# Minibinder variants against a Chloroflexota thiol peroxidase

The target is thiol peroxidase from Chloroflexota.

Target sequence: MSERTVTYLGDLIVHLDGQRLTAGDEAPEVTVQSKFHTPFDLLGDTPGKIRLVSSVPSLDTAICNEQTMLLSKEVAEMGDEFAFITVSMDLPFAQDRWCSVAGVPRNVVLSDYRDGNFGMAYGTTIRELRILHRALFVVDDENFICYVQYLPEVHEHPDYATALAVLKGLA

Starting binder: SAAGIRQAQEMLAEMVGQLKDLAEDLGERNGSPEVLKRLWDRFQREIAATGLSQEIKRELGHSVRGLYKHMLRKLEKKLAEKAQ

Co-folded model of the target and the binder:
């Protein structure tokens, strides 16, 4: 049986739980939290949007901070048919503070802290650390996955340019 | 390798644009979805002809297939609407 592994800071091998997704798959519907004790359906509460979905370990780390700020700005400039969504295991209270300091709209940041549904459905749960691995997903307005990038190393920048090109091309 | 990944990413970015442009043109002129499939078949041959690793070719092929399916659904919907 093949296990999915990635590295954490180059030398710690960790395991990814959940289903690895592939372009062409139907995107899983999951419930996450937009605020403390406030459910948000990833697909149902973004109807008709072409979405860039970002899975990150924690907004309080340098790469996650830079990634989320960059993608939030880039997608906001593309138009209202697009949505940018970041999911992390950070508690919503920490996400409130992060968004306020970073100047990122609160509605682009969702928490998987309560149920872990996103991590398991999108295959980004890090078993040993109980945080999410770094990945990007492009989901079209009919809820199909059009692009997936799972990074081999947790602390590595994704290919933002390709993900944004695919996203823009779906309009 | 890093160079191979960058090559595949550049190919994907270019291919999404070509699929989109063709699908829009076909939708406007009531063209055949088969023309879009021929572009998809060409892209599969281009991927196969690269020196990229089999893993990179497989990932790129999945991504291009997802893009093709997306564009095909949009085209077929537009053609069906025009036929009414």
């Amino acid at each position: 049986m093949s296990e999915r592994t990635v590295t954490y800071l180059g030398d710690l091998i960790v395991h990814l739980d959940g289903q690895r997704l592939t372009a062409g798959d139907e995107a899983p519907e999951v419930t996450v939290q937009s605020k403390f004790h406030t459910p948000f359906d990833l697909l149902g509460d973004t109807p008709g949007k072409i979405r860039l979905v970002s899975s990150v370990p924690s907004l309080d780390t340098a790469i996650c901070n830079e990634q989320t700020m960059l993608l939030s700005k880039e997608v906001a400039e593309m138009g209202d048919e697009f949505a940018f969504i970041t999911v992390s295991m950070d508690l919503p209270f920490a996400q409130d503070r992060w968004c306020s300091v970073a100047g990122v709209p609160r509605n682009v940041v969702l928490s998987d802290y309560r149920d872990g549904n996103f991590g398991m459905a999108y295959g980004t749960t890090i078993r040993e650390l109980r945080i999410l691995h770094r990945a990007l997903f492009v989901v079209d307005d009919e809820n199909f996955i059009c692009y997936v990038q799972y990074l081999p190393e947790v602390h590595e920048h994704p290919d933002y340019a390709t993900a944004l090109a695919v996203l823009k091309g779906l309009a | 390798s890093a160079a191979g990944i960058r090559q595949a990413q550049e190919m994907l970015a270019e291919m999404v644009g070509q699929l989109k442009d063709l699908a829009e043109d076909l939708g406007e002129r009531n063209g055949s979805p088969e023309v879009l499939k021929r572009l998809w078949d060409r892209f599969q041959r281009e991927i196969a002809a690269t020196g990229l690793s089999q893993e990179i070719k497989r990932e790129l092929g999945h991504s291009v297939r997802g893009l093709y399916k997306h564009m095909l659904r949009k085209l077929e919907k537009k053609l069906a609407e025009k036929a009414q």

All structures and binding outcomes here are computational predictions, and none has been measured.

## Helix 1 near target D159 and the charged residues of helix 3

Q9Y: a far worse predicted binder than the starting design. Binder Q9, on helix 1, hydrogen-bonds to target D159 in a loop and rests against both D159 and the helical residue T162. With tyrosine there, the binder cannot be placed reliably on the target. The aromatic ring may be too bulky for this polar site, and the starting design remains the current lead.

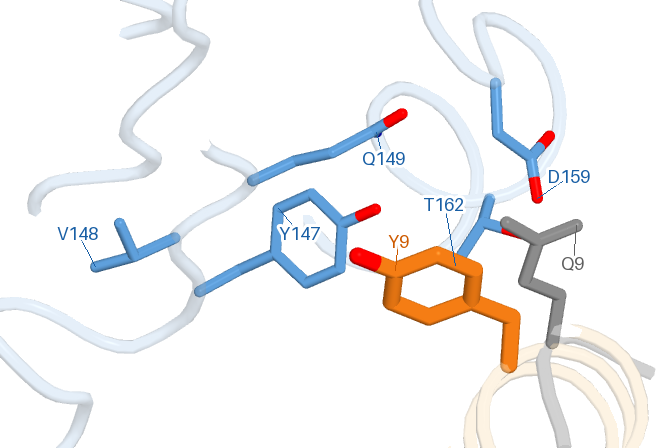
Q9Y with target Y147, V148, Q149, D159 and T162, showing the old side chain in gray, the new one in orange and target residues in blue. Dashes in these pictures mark polar contacts in a single prediction; a bond that most other predictions lack is treated as absent in the text.

Seemingly, the E59K candidate's predicted affinity is about the same as the current lead's. Binder E59, on helix 3, only grazes target R20, and lysine finds no lasting partner, which may be why reversing the charge matters little. Elsewhere, binder L12 shifts from target Y147 to A165, binder H62 and L67 gain contact with target Y147 and V166 respectively, and binder Q9 loses its packing. The replacement is not kept.

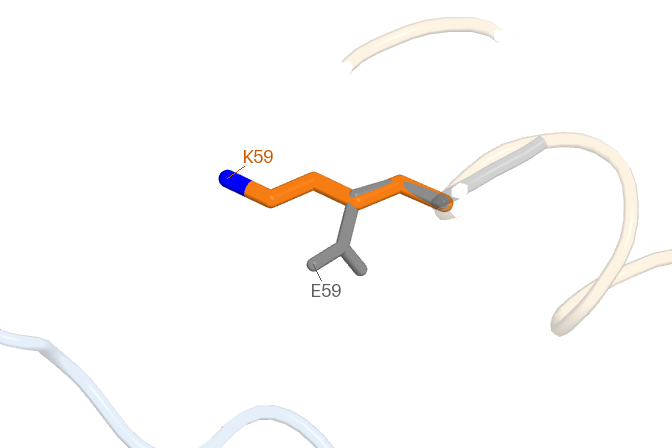
E59K, with the old binder laid onto the new pose and no target residue close enough to draw.

Binding after K74G is predicted to be weaker. Binder K74, on helix 3, forms a salt bridge with target D141, and the glycine candidate has no dependable pose. Removing the side chain takes positive charge away from an acidic loop, and glycine also tends to loosen helices, so either effect could contribute. K74 stays.

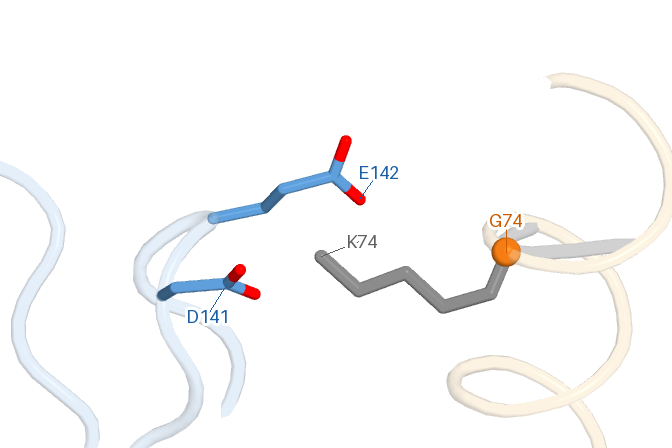
K74G beside target D141 and E142.

A48E with G61A: a worse binder in the prediction. Neither binder A48 on helix 2 nor G61 on helix 3 keeps up any contact with the target, yet the candidate's placement becomes uncertain. The contacts do not explain this, and the effects of the two replacements cannot be separated. Both are dropped.

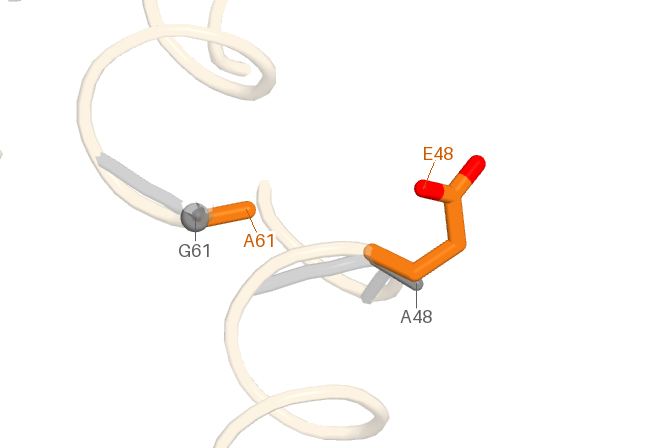
A48E and G61A, with the variant laid onto the earlier design's pose and no target residue close enough to draw.

The R73W candidate's computed affinity appears lower than that of the current lead. Binder R73, on helix 3, makes salt bridges with target D140 and E142 while lying against F144. Tryptophan could in principle cover the phenylalanine, but it cannot pair with the carboxylates, and no trustworthy complex emerges. This patch probably needs the charge as well as the packing, and R73 is retained.

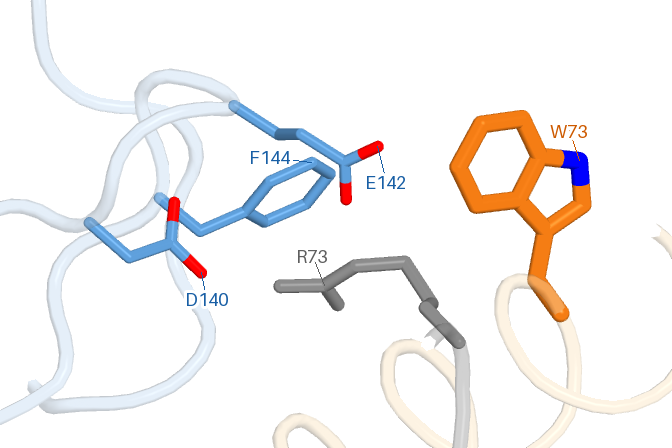
R73W with target D140, E142 and F144.

## Helix 1 along the target's C-terminal helix

Binding after Q9N is modelled as stronger. Asparagine keeps the amide of binder Q9 on a side chain one carbon shorter. It still hydrogen-bonds to target D159 and sits against T162, though it no longer packs against D159. Elsewhere, binder K20 gains a hydrogen bond to the backbone of target A171, while binder K74 loses its salt bridge with target D141, so that bridge seems dispensable. The shorter amide may let helix 1 settle more comfortably. This candidate becomes the current lead.

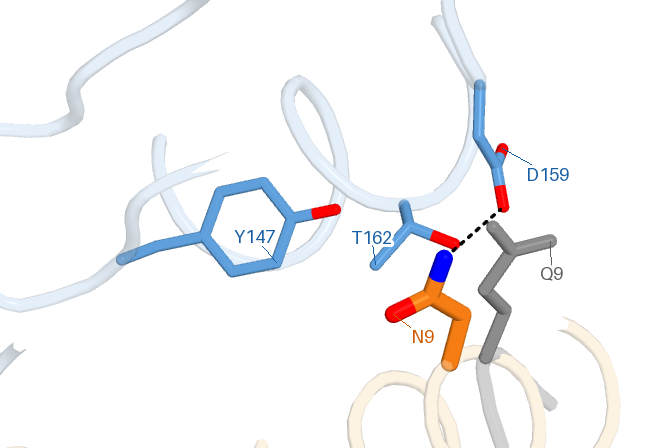
Q9N with target Y147, D159 and T162.

L12W: a much worse binder, as computed. Binder L12, on helix 1, lies against target Y147 on a strand and V166 on the C-terminal helix. The tryptophan candidate has no reliable bound arrangement. Both side chains are hydrophobic, so size and shape are the likely problem: leucine appears to fit a space that cannot take an indole ring. L12 stays.

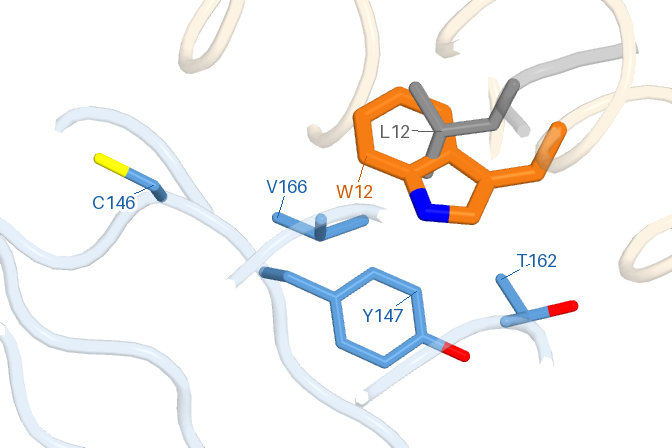
L12W among target C146, Y147, T162 and V166.

Compared with the current lead, the K20G candidate seems to have about the same predicted affinity. Binder K20, further along helix 1, touches target G169 and hydrogen-bonds to the backbone of A171. Glycine gives up these contacts, while binder M71 comes to rest on target L170. Either the lysine's contacts contribute little or the new packing offsets their loss. The replacement is not carried forward.

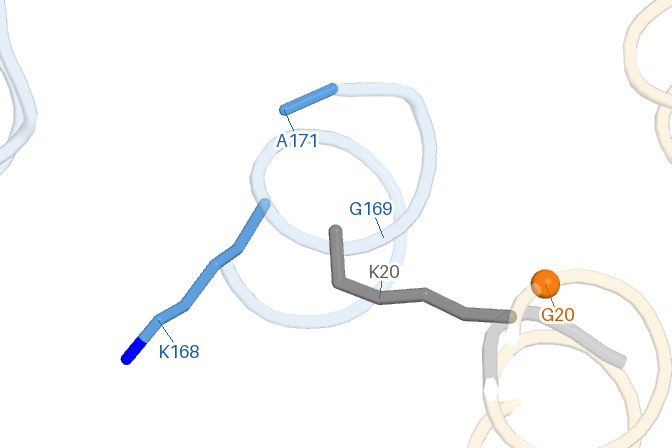
K20G near target K168, G169 and A171.

Binding after K20E is expected to be far weaker. The glutamate loses the lysine's hydrogen bond and only brushes target A165, K168 and G169, and binder V16 also loses contact with target G169. Since glycine is tolerated here, the absence of lysine is unlikely to be the whole cause. More plausibly, a negative charge is unwelcome at the end of the target helix, where backbone carbonyls and the chain terminus at A171 lie close together. The current lead keeps K20.

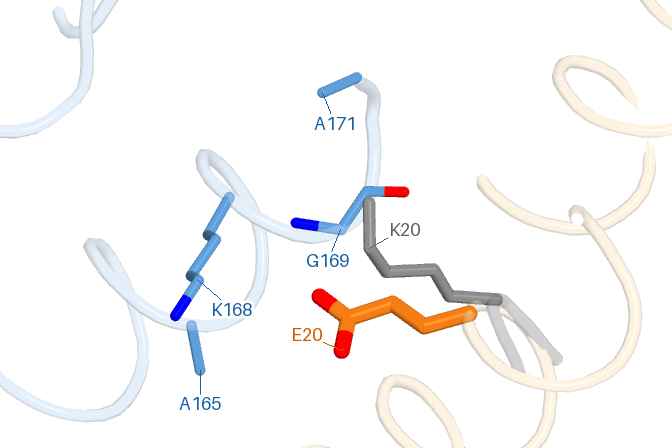
K20E near target A165, K168, G169 and A171.

N9H: a far poorer predicted binder. Like binder N9, the histidine hydrogen-bonds to target D159 and meets T162, and it adds packing against D159. Binder H70 gains contact with target C146, while binder K20 loses its bond to the backbone of target A171. These changes alone hardly explain so large a drop. Across the position, however, asparagine outranks glutamine and both ring-bearing side chains fare badly, suggesting that compactness matters even when the hydrogen bond survives. N9 is retained.

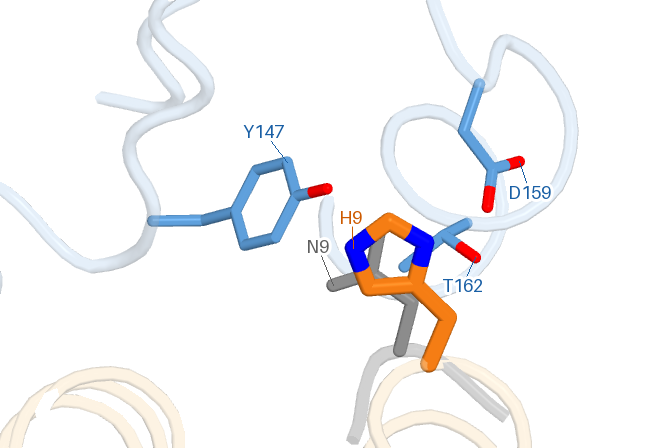
N9H with target Y147, D159 and T162.

Seemingly, the V16Q candidate's modelled affinity is higher than the current lead's. Binder V16, on helix 1, makes nonpolar contact with target V166 and G169, whereas glutamine hydrogen-bonds to the backbone of V166. Binder N9 also gains a hydrogen bond to target T162, and binder K20 stops packing against target G169. Carbonyls near the end of a helix often lack their usual partners, so a long side chain with an amide donor may suit this spot better than valine. V16Q joins Q9N in the current lead.

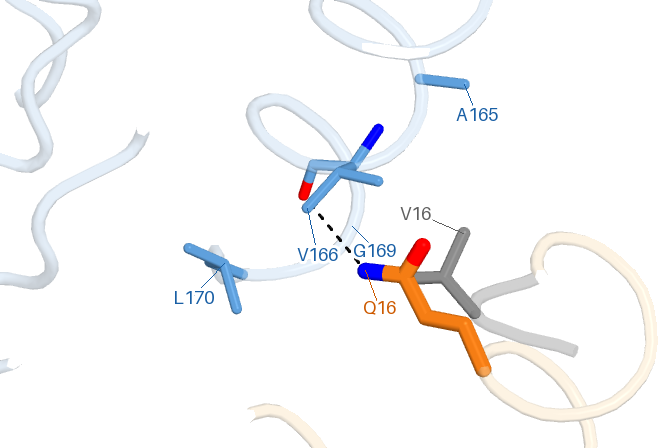
V16Q with target A165, V166, G169 and L170.

## Helix 3 and the surface around target C146 and L170

Binding after K74Y is computed to be much weaker. In the current lead, binder K74 only skims target L170 and A171, yet tyrosine leaves the complex without a convincing pose. Such light contacts do not account for the loss. As glycine also does poorly here, lysine may help through its general attraction to the nearby acidic residues and chain terminus of the target, even without a fixed salt bridge. The replacement is dropped.

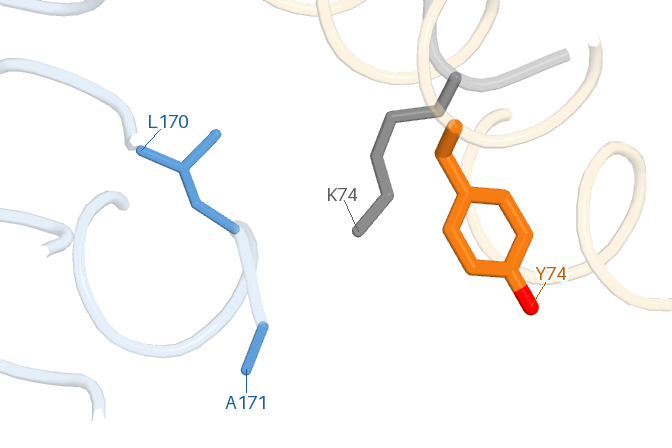
K74Y beside target L170 and A171.

G66A: a better predicted binder. Binder G66, on helix 3, is only just in reach of target A23, G24, I145 and C146, where a loop meets a strand. Alanine's methyl group packs against target A23, and binder Q16 gains packing against target V166. The methyl probably fills a small gap, and alanine's preference for helices may steady this segment too. The current lead now includes G66A.

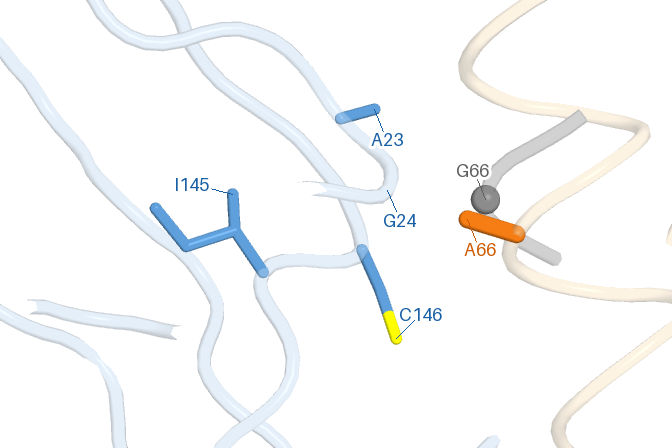
G66A with target A23, G24, I145 and C146.

With A66W and H70K together, predicted affinity appears far lower than that of the current lead. Binder A66 rests on target A23. One helical turn away, binder H70 hydrogen-bonds to target D140 and the backbone of L170 and packs against both, linking a strand to the C-terminal helix. The candidate cannot be positioned with confidence. Tryptophan may overfill the gap, or lysine may fail to reproduce the histidine ring's bridging geometry, but neither is tested alone. Both are set aside.

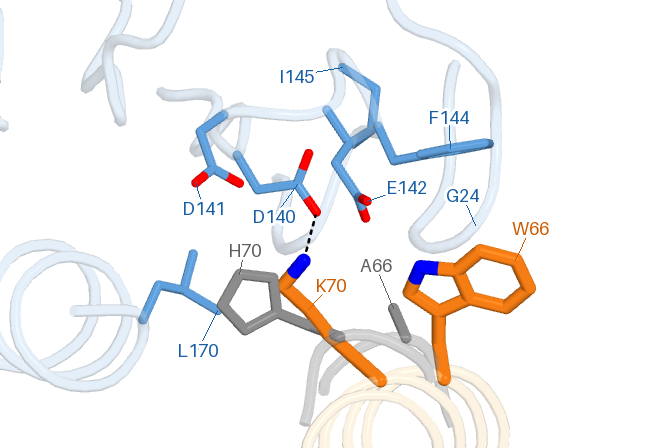
H70K and A66W with target G24, D140, D141, E142, F144, I145 and L170.

Binding after S63P is predicted to be far weaker. Binder S63 makes only marginal contact with target A23, C146 and Y147, and the proline candidate has no well-defined pose. Proline lacks the backbone NH needed for helical hydrogen bonding, so distortion of helix 3 is a likelier cause than the loss of serine's contacts. S63 stays.

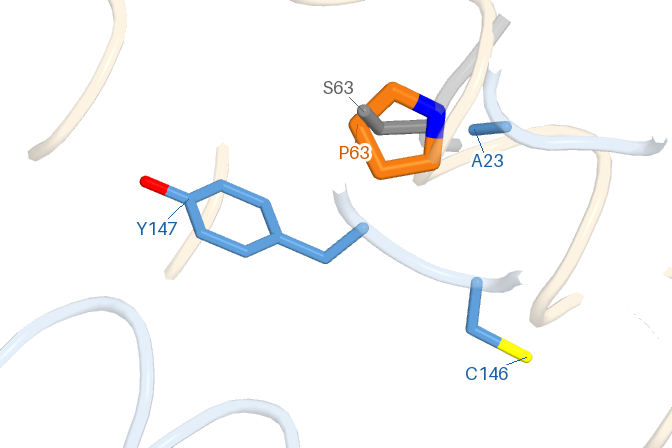
S63P, with the variant laid onto the earlier design's pose, near target A23, C146 and Y147.

A13V with L67I: a better binder, as modelled. On helix 1, binder A13 has no persistent target contact, while valine reaches target A165. On helix 3, binder I67 touches target C146, V166 and L170 only lightly, as leucine does, and the neighboring binder A66 gains packing against target C146. The added nonpolar contact could explain the gain, but neither replacement can be credited separately. Both are kept.

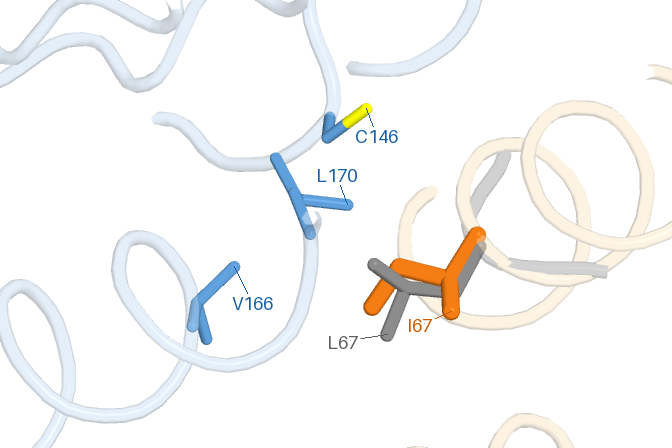
L67I with target C146, V166 and L170.

## The whole interface

The best design of the series carries Q9N, A13V, V16Q, G66A and L67I. It is predicted to bind far better than the starting design, and its interface is modelled with confidence.

Final binder: SAAGIRQANEMLVEMQGQLKDLAEDLGERNGSPEVLKRLWDRFQREIAATGLSQEIKRELGHSVRAIYKHMLRKLEKKLAEKAQ

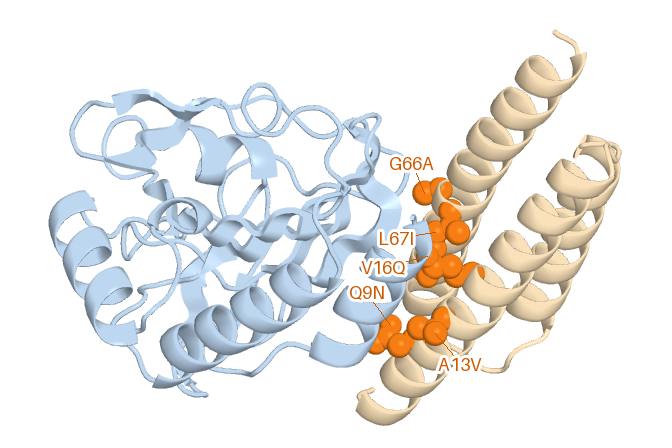
The whole final complex, with the target in pale blue, the binder in pale orange and side chains that differ from the start as orange spheres.

On binder helix 1, the predictions favor modest hydrophobic side chains flanked by hydrogen-bonding ones. Position 9 does best with a short amide facing target D159 and T162. Leucine at 12 covers target Y147 and V166, and valine at 13, favored in combination with isoleucine at 67, meets target A165. Glutamine at 16 bonds to the backbone of target V166 while packing against V166 and G169. Lysine at 20 reaches the backbone of target G169 and A171, although glycine does about as well in the candidate that tests it.

On binder helix 3, they favor a small side chain at 66, where alanine fits against target A23 and C146, and positive charge toward the target's acidic D140 to E142 stretch. Binder R73 pairs with target D140 and E142 and covers F144, and binder K74 ends up hydrogen-bonded to the backbone of target A171. Binder H70 bridges target D140 and L170. The final model also places binder H62 against target T22 and A23, and has salt bridges from binder E59 to target R20 and from binder K77 to target E142, though no candidate shows that these are needed.

The predictions argue against rings at binder position 9, bulky aromatics at 12, 73 and 74, negative charge at 20, proline at 63 and glycine at 74, as well as the pairs A66W with H70K and A48E with G61A. Overall, they favor small adjustments in side-chain size that improve the fit while keeping hydrogen-bond donors and positive charges facing the target's carboxylates and exposed backbone.